# Designing a minibinder against a halobacterial NTF2 family protein

The target is a nuclear transport factor 2 (NTF2) family protein from Halobacteria, possibly a single domain of a longer chain.

Target sequence: MPEISIEENCGNSPRKQFLSDFCVAFCERNEEAILSMLTDDVRLAIIGEKTLEGRQSVVDSIDLFVEGVSEITVENIITHGDTAAVNGVINDDSGDTHAFCEIFTFEGHTKDANIKSIDSFVIEMV

The site lies mostly on beta strands. Target residues I78, A85, C101, I103, F121 and I123 form a largely nonpolar surface, accompanied by polar N76, H80, T83 and N87, charged R43, E75 and D119, and a loop carrying I47 and G48.

The starting binder has 65 residues and meets this surface with its first two helices.

Starting sequence: SREERLERAREKARILRRLERELLRENPGNAEEIKRIFREMDIIVYAYLVRNGDERFKKKLEKAL

Folding the sequences together gives this model.
């Protein structure tokens, strides 16, 4: 289970806290929490790899994100309207580092809206 | 297909540009920090696009680095 670090400013609004909780839920493999945060028809694209459709597919694929990972650092969470972006760093068990950027859309503008889409970009750092 | 993946990535690059513009408009006193954050995100998306053959993003990537 990866250790997760979330930078100080990532929880200063309800929507930012929601996304912070989402990242934590993945690291904890908390399937019930993840299911409660996604729409039924969510689409999660791991850009260049695969696309997961439906919230059960996302939960079934948690290992794609957390297996072999020692630490995830969430550096920034940006929210506006029904859209958000999160970036950070992933350190794996072999000592390699990756930078990530995930772009979220929500099913509406309310603070209770669930995630409708996620696009995840990951690149290896030197 | 590769073109579908590239177009999806281009769409996300445009979304990041929209988010940055909206945040800069609403938070002019924090412009330097907002630009720094979006530069970090842009590097990731632009690097993906360049590595997958969209050379139009090479200059944008170099500028962000």
């Amino acid at each position: 289970m990866p250790e997760i670090s979330i930078e100080e400013n990532c929880g200063n609004s309800p929507r930012k806290q929601f996304l912070s909780d989402f990242c934590v839920a993945f690291c904890e493999r908390n399937e019930e929490a993840i299911l409660s945060m996604l729409t039924d028809d969510v689409r999660l694209a791991i850009i260049g790899e695969k696309t997961l459709e439906g919230r059960q597919s996302v939960v079934d694929s948690i290992d794609l994100f957390v297996e072999g990972v020692s630490e995830i650092t969430v550096e920034n969470i940006i929210t506006h309207g029904d859209t958000a972006a999160v970036n950070g760093v992933i350190n794996d068990d072999s000592g390699d580092t990756h930078a990530f950027c995930e772009i979220f859309t929500f099913e509406g503008h309310t603070k209770d809206a669930n995630i409708k889409s996620i696009d995840s970009f990951v690149i290896e750092m030197v | 297909s590769r073109e579908e993946r590239l177009e999806r990535a281009r769409e996300k690059a445009r979304i990041l540009r929209r988010l940055e513009r909206e945040l800069l408009r609403e938070n002019p006193g924090n412009a330097e920090e907002i630009k720094r954050i979006f530069r970090e995100m842009d590097i990731i998306v632009y690097a993906y696009l360049v590595r997958n053959g969209d050379e139009r993003f090479k200059k944008k990537l170099e500028k962000a680095l």

All structures and effects described here come from computation, and none from experiment. Each variant is built on the best design so far, the incumbent, and compared with it. Substitutions always refer to the binder.

## A9->R/I15->T/V45->I

With A9->R/I15->T/V45->I, predicted affinity decreases sharply, and the model finds no reliable binding arrangement. In the starting design, binder A9 and V45 both lie against target F121, while I15 only grazes target T83 and I103. A long, charged arginine or an enlarged position 45 could crowd F121, but the three substitutions cannot be separated.

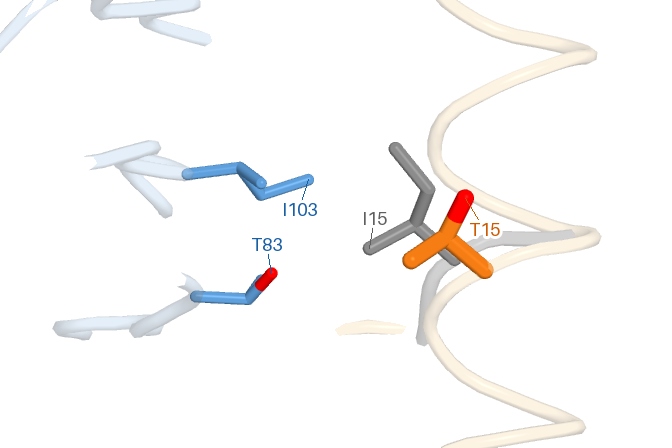
I15->T near target T83 and I103, laid onto the earlier design's pose, with the old side chain gray, the new one orange and target residues blue. Here and below, any dashes link polar atoms that lie close in one sampled model; only those that persist from model to model count as bonds in the text.

## L19->Y/I37->R/I43->F

The variant L19->Y/I37->R/I43->F is much less likely to bind, by the model, and cannot be placed with confidence. Originally, binder L19 rests on target T83, I37 covers target N76 and I78, and I43 brushes target I123. Every replacement is larger, and one puts a charge beside nonpolar I78, so several clashes are plausible.

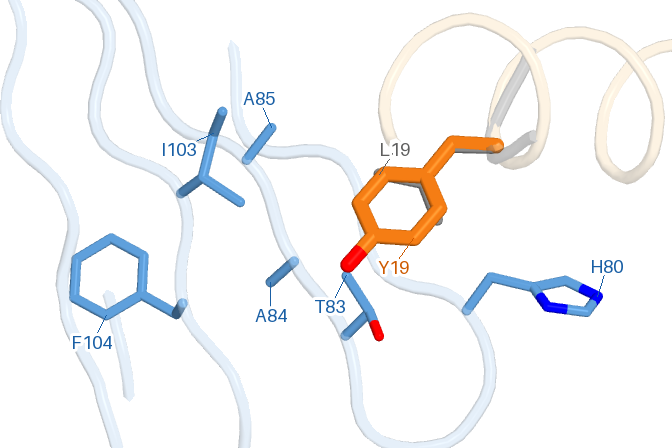
L19->Y laid onto the earlier design's pose, with target H80, T83, A85 and I103.

## I44->V

The substitution I44->V is expected to enhance affinity greatly. This helix 2 position sits against target A99, F100, C101, F121 and I123, and valine keeps all of those partners despite being one carbon smaller. Binder M41 also gains a contact with target I78. A reasonable inference is that valine lets the helix settle more comfortably onto the sheet. This variant becomes the incumbent.

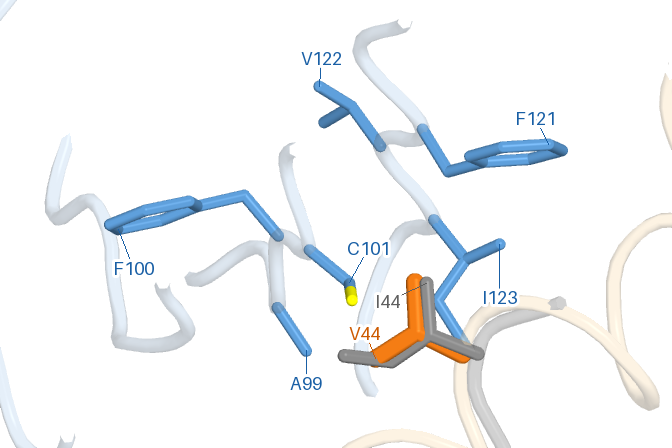
I44->V among target A99, F100, C101, F121 and I123.

## L19->F

With L19->F, the binder is predicted to bind more weakly. Leucine in helix 1 touches target T83, whereas phenylalanine also reaches I78, T79, H80 and A84. Meanwhile, binder R18 loses its hydrogen bond to target T83, and binder L23 loses contact with target H80. The ring may be displacing its neighbors, a reminder that a residue can touch more and still fit less well. Leucine stays.

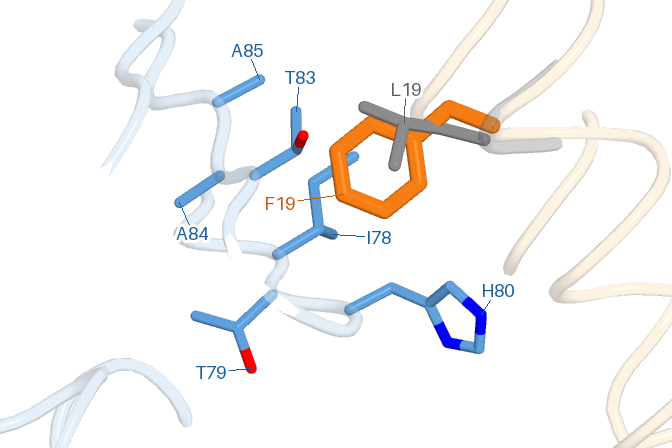
L19->F beside target I78, T79, H80 and T83.

## R51->K

Predicted affinity is essentially unchanged by R51->K. The helix 2 arginine donates a hydrogen bond to the backbone of target E124, while lysine has no lasting partner. That peripheral bond apparently contributes little, and the incumbent is kept.

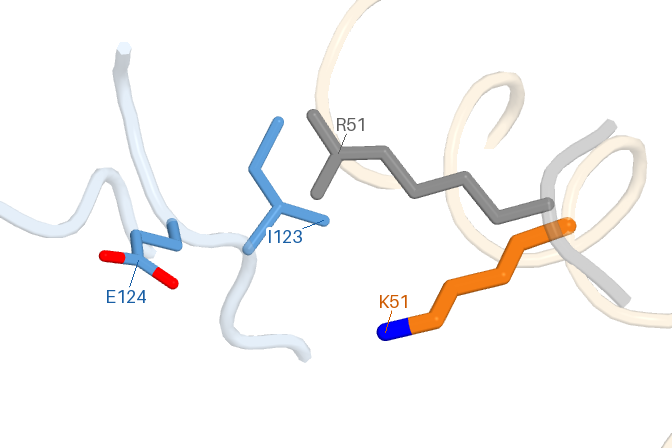
R51->K near target I123 and E124.

## L16->Y/E22->R/I43->T

Predicted affinity is far lower for L16->Y/E22->R/I43->T, which yields no trustworthy complex. In the incumbent, binder L16 leans on target I103, E22 hydrogen-bonds to target H80, and I43 is marginal to the interface. Tyrosine may be too bulky, and arginine cannot accept a hydrogen bond as glutamate does, but neither explanation is tested alone.

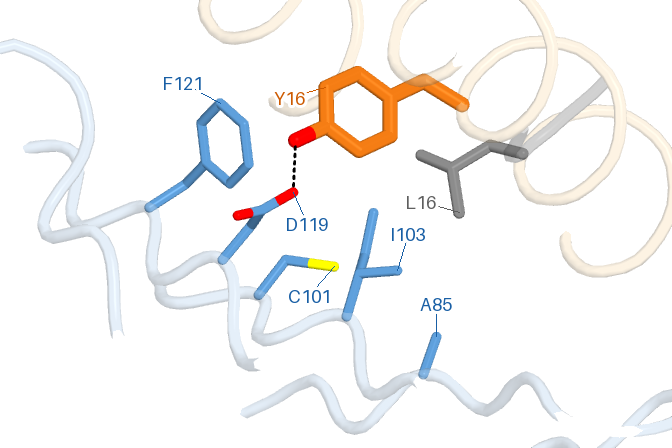
L16->Y with target A85, C101, I103, D119 and F121.

## R8->E/K12->Q/I15->V

Predicted affinity increases with R8->E/K12->Q/I15->V, all in helix 1. Binder R8 pairs with target D119 but lies near the like charge of target R43; glutamate forms a salt bridge with R43 instead. Binder Q12 gives up lysine's salt bridge to D119 while staying against target I103, D119 and F121. Position 15 still hardly meets the target, and binder E40 loses its hydrogen bond to target N87. No single substitution can be credited, and all three enter the incumbent.

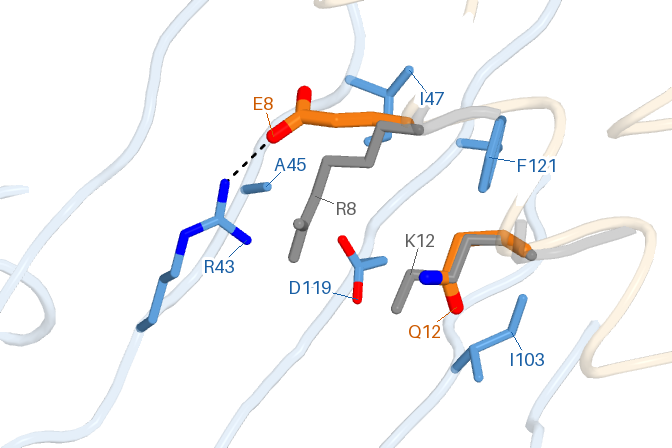
K12->Q and R8->E with target R43, I47, I103, D119 and F121.

## M41->R

The substitution M41->R is expected to reduce affinity drastically, leaving no dependable pose. Methionine reaches from helix 2 into the middle of the site, contacting target I78, A85, V86, N87 and C101. Arginine would probably bury a charge there with no acidic partner to compensate. Methionine is retained.

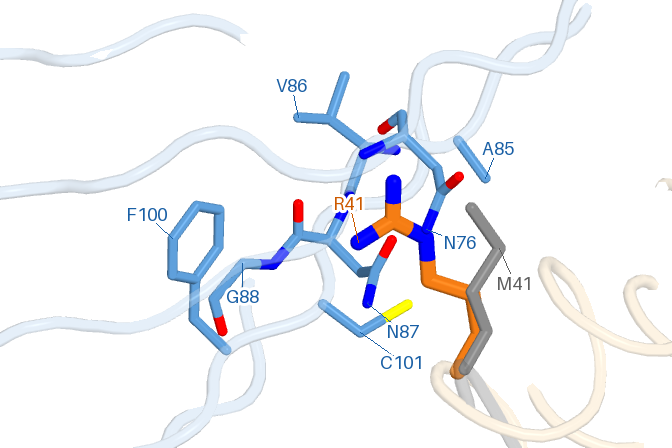
M41->R laid onto the earlier design's pose, with target N76, A85, V86, N87 and C101.

## R5->W

The R5->W variant is predicted to bind more tightly. Near the start of helix 1, arginine touches only target G48, whereas tryptophan spreads across A45, I47, G48, E49 and K50. Its broad, flat ring likely suits this loop, where glycine leaves the backbone accessible. The bond from binder E40 to target N87 also returns. W5 is carried forward.

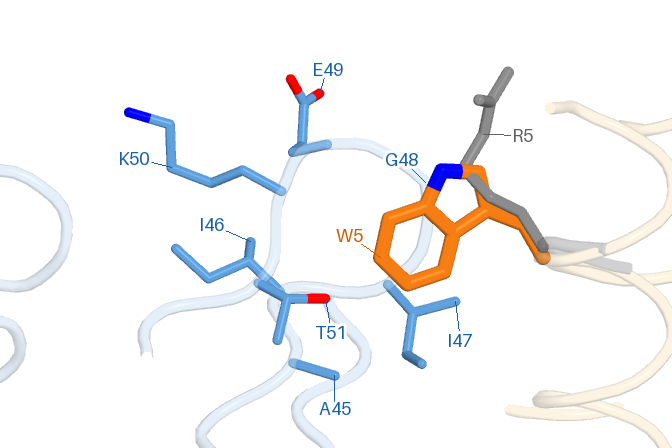
R5->W beside target A45, I47, G48, E49 and K50.

## L19->I/L23->K/V45->L

Together, L19->I/L23->K/V45->L leave predicted affinity about the same. Binder I19 adds target H80 to its T83 contact, K23 trades packing on target I78 for a hydrogen bond to the T79 backbone, and L45 extends from target F121 to C101 and I103. Elsewhere, binder E26 loses its bond to target H80, and I37 comes off target I78. Gains and losses may cancel, and the incumbent stands.

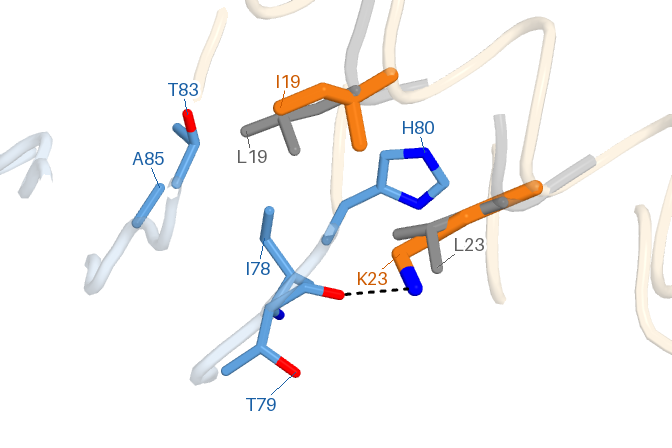
L19->I and L23->K with target I78, T79, H80 and T83.

## L23->Y/I37->V/I43->V

The model finds L23->Y/I37->V/I43->V about as likely to bind as the incumbent. Binder Y23 keeps target I78, adds T79 and H80, and hydrogen-bonds to the T79 backbone. Binder V37 preserves the contacts with target N76 and I78, while V43 loses its faint touch on target I123. The added contacts bring no net benefit, and none of these substitutions is adopted.

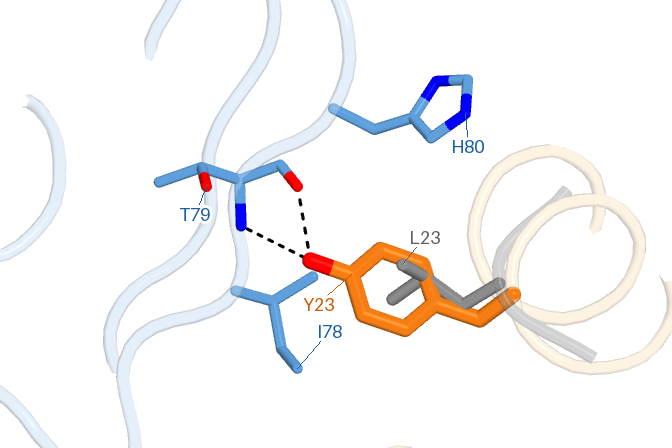
L23->Y against target I78, T79 and H80.

## Q12->K/L23->Y/Y48->L

Predicted affinity decreases with Q12->K/L23->Y/Y48->L. Binder K12 restores the salt bridge to target D119, and Y23 again bonds to the target T79 backbone. In helix 2, L48 keeps target F121 but loses tyrosine's contacts with I47 and G48, while binder W5 slips off target A45 and I47. Since Y23 was tolerated in the previous variant, suspicion falls on the thinner loop packing or the returning lysine. The incumbent remains.

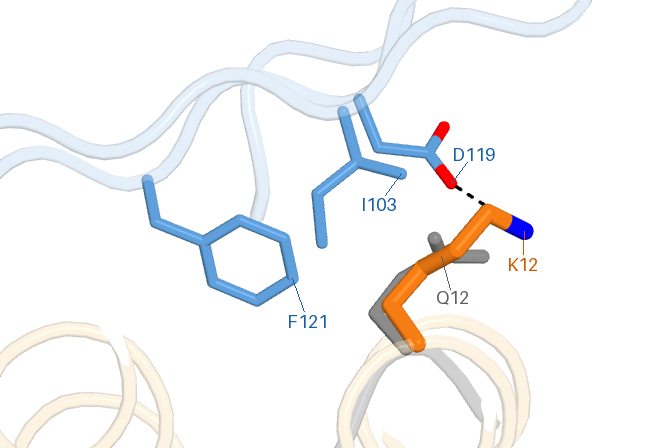
Q12->K with target I103, D119 and F121.

## F38->H

The substitution F38->H has no appreciable effect on predicted affinity. Either ring packs from helix 2 onto target I78, so this position seems to accept a more polar aromatic residue. Other contacts shift, with binder L19 moving from target T83 toward I78 and H80. Phenylalanine is kept.

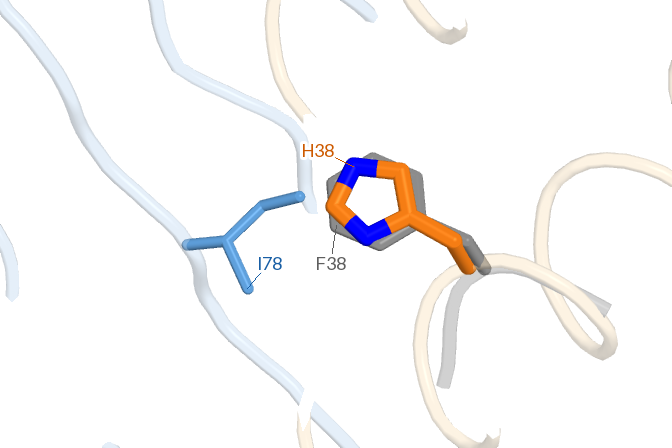
F38->H next to target I78.

## E40->D

With E40->D, predicted affinity holds steady. The shorter aspartate loses glutamate's hydrogen bonds to target N76 and N87 and remains near the like charge of target E75. Those bonds may be worth little because water can satisfy the same groups. The incumbent keeps E40.

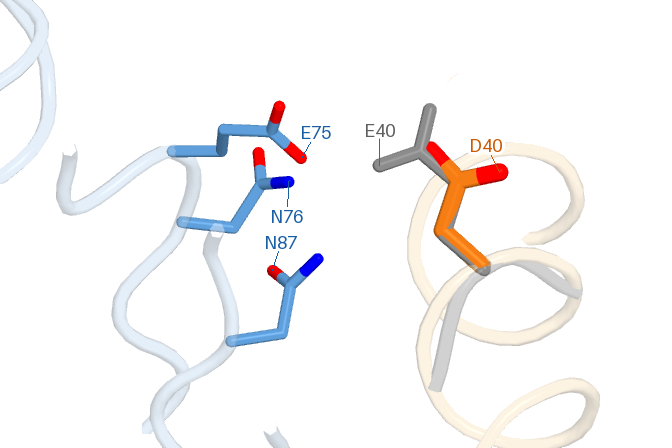
E40->D near target E75, N76 and N87.

## A47->I

The A47->I variant is predicted to bind about as tightly as the incumbent. Alanine and isoleucine both reach target I123 from helix 2. Binder Y48 gains contact with I123, and E40 loses its bond to target N87. There appears to be room for extra bulk but little reward, so alanine stays.

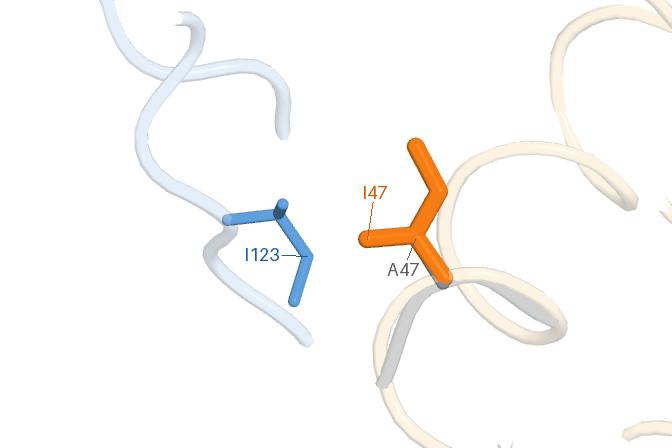
Binder A47->I against target I123.

## W5->R/V15->I/K60->Y

Predicted affinity is lower for W5->R/V15->I/K60->Y. Binder position 5 shrinks its footprint back to target G48 alone, and E8 loses contact with target I47. Position 15 remains marginal, and position 60, in helix 3, has no steady partner as either residue. Losing tryptophan is the likeliest cause, given its earlier benefit on its own. The variant is set aside.

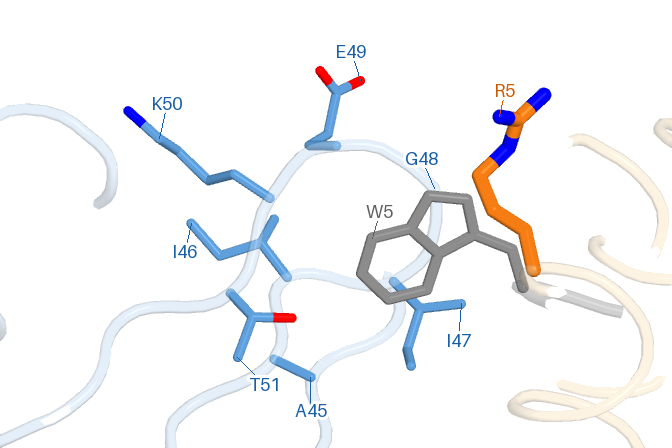
W5->R beside target A45, I47, G48, E49 and K50.

## E22->D

Making E22->D leaves predicted affinity much as it was. Aspartate in helix 1 still touches target H80 but no longer hydrogen-bonds to it, suggesting that this bond is dispensable. The incumbent is unchanged.

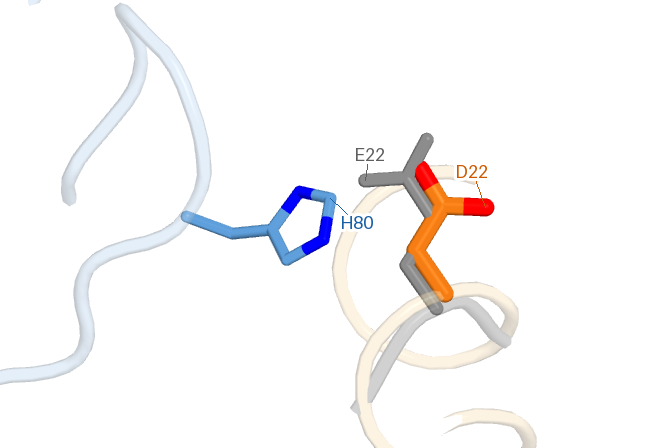
E22->D next to target H80.

## E26->L/I37->Q/V45->F

The variant E26->L/I37->Q/V45->F is predicted to bind far more weakly. Binder L26 loses the hydrogen bond to target H80, Q37 adds one to target N76 while retaining its packing, and F45 reaches target C101 and I103 as well as F121. Farther away, the salt bridge from binder E8 to target R43 breaks, and W5 leaves target A45. Leucine made the same contacts at position 45 without a net penalty, so the larger ring may wedge the surfaces apart, although the other substitutions could contribute. None is retained.

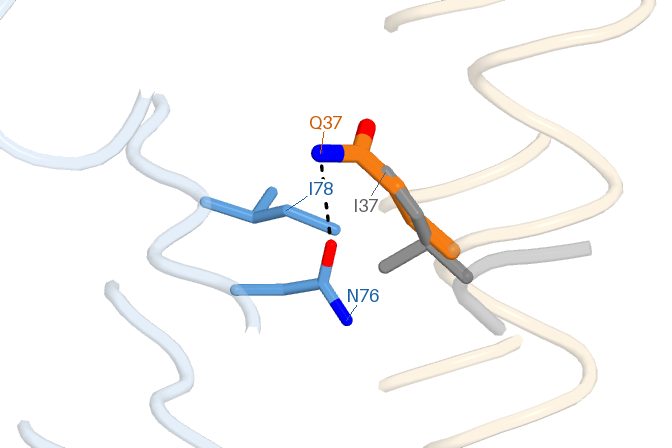
I37->Q with target N76 and I78.

## E8->R

Predicted affinity barely moves with E8->R. Binder E8 pairs with target R43 and sits near the like charge of D119; arginine reverses that arrangement. Either charge thus meets both attraction and repulsion. This suggests that the earlier gain from R8->E/K12->Q/I15->V owes more to position 12 or 15. Glutamate stays.

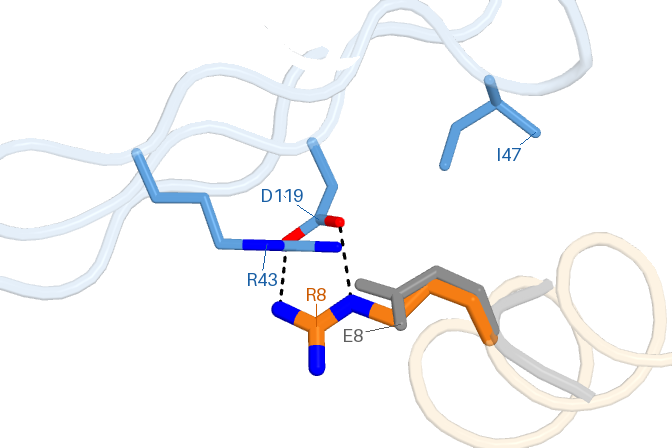
E8->R with target R43, I47 and D119.

## The resulting design

The best design carries R5->W/R8->E/K12->Q/I15->V/I44->V. Its predicted affinity is much higher than that of the starting binder, and its interface is modelled with confidence.

Final sequence: SREEWLEEAREQARVLRRLERELLRENPGNAEEIKRIFREMDIVVYAYLVRNGDERFKKKLEKAL

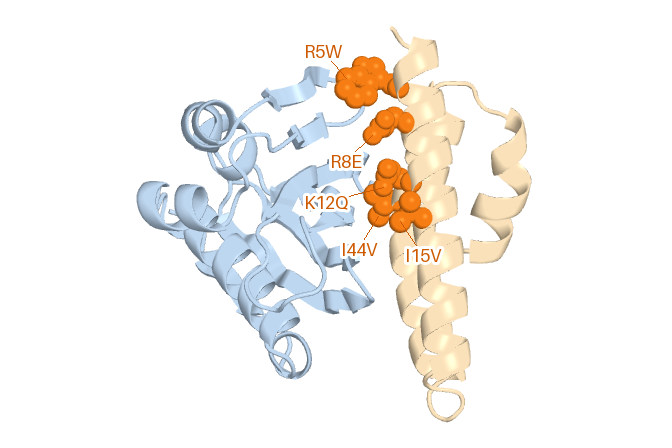
The final complex, with the target pale blue, the binder pale orange and side chains that differ from the start as orange spheres.

## What this target wants from a binder

The predictions favor a closely fitted, nonpolar center: methionine at binder position 41, over target A85 and C101, and valine rather than isoleucine at 44, against target A99, C101, F121 and I123. At the target's I47 and G48 loop, they favor tryptophan at binder position 5 and, less certainly, tyrosine at 48. Glutamine at 12 with valine at 15 is favored, although their contributions remain unresolved.

Around the center, the best design keeps alanine at 9 and modest aliphatic residues at 16, 19, 37 and 45. The clearest things to avoid are arginine at 41 and phenylalanine at 19. Arginine at 9 or 37, tyrosine at 16 or 19 and phenylalanine at 45 are also suspect, but appear only in combinations.

The charge at binder position 8 and the hydrogen bonds from 22, 40 and 51 make little predicted difference individually. On this surface, the model rewards well-sized side chains and coverage of the loop more than additional polar bonds.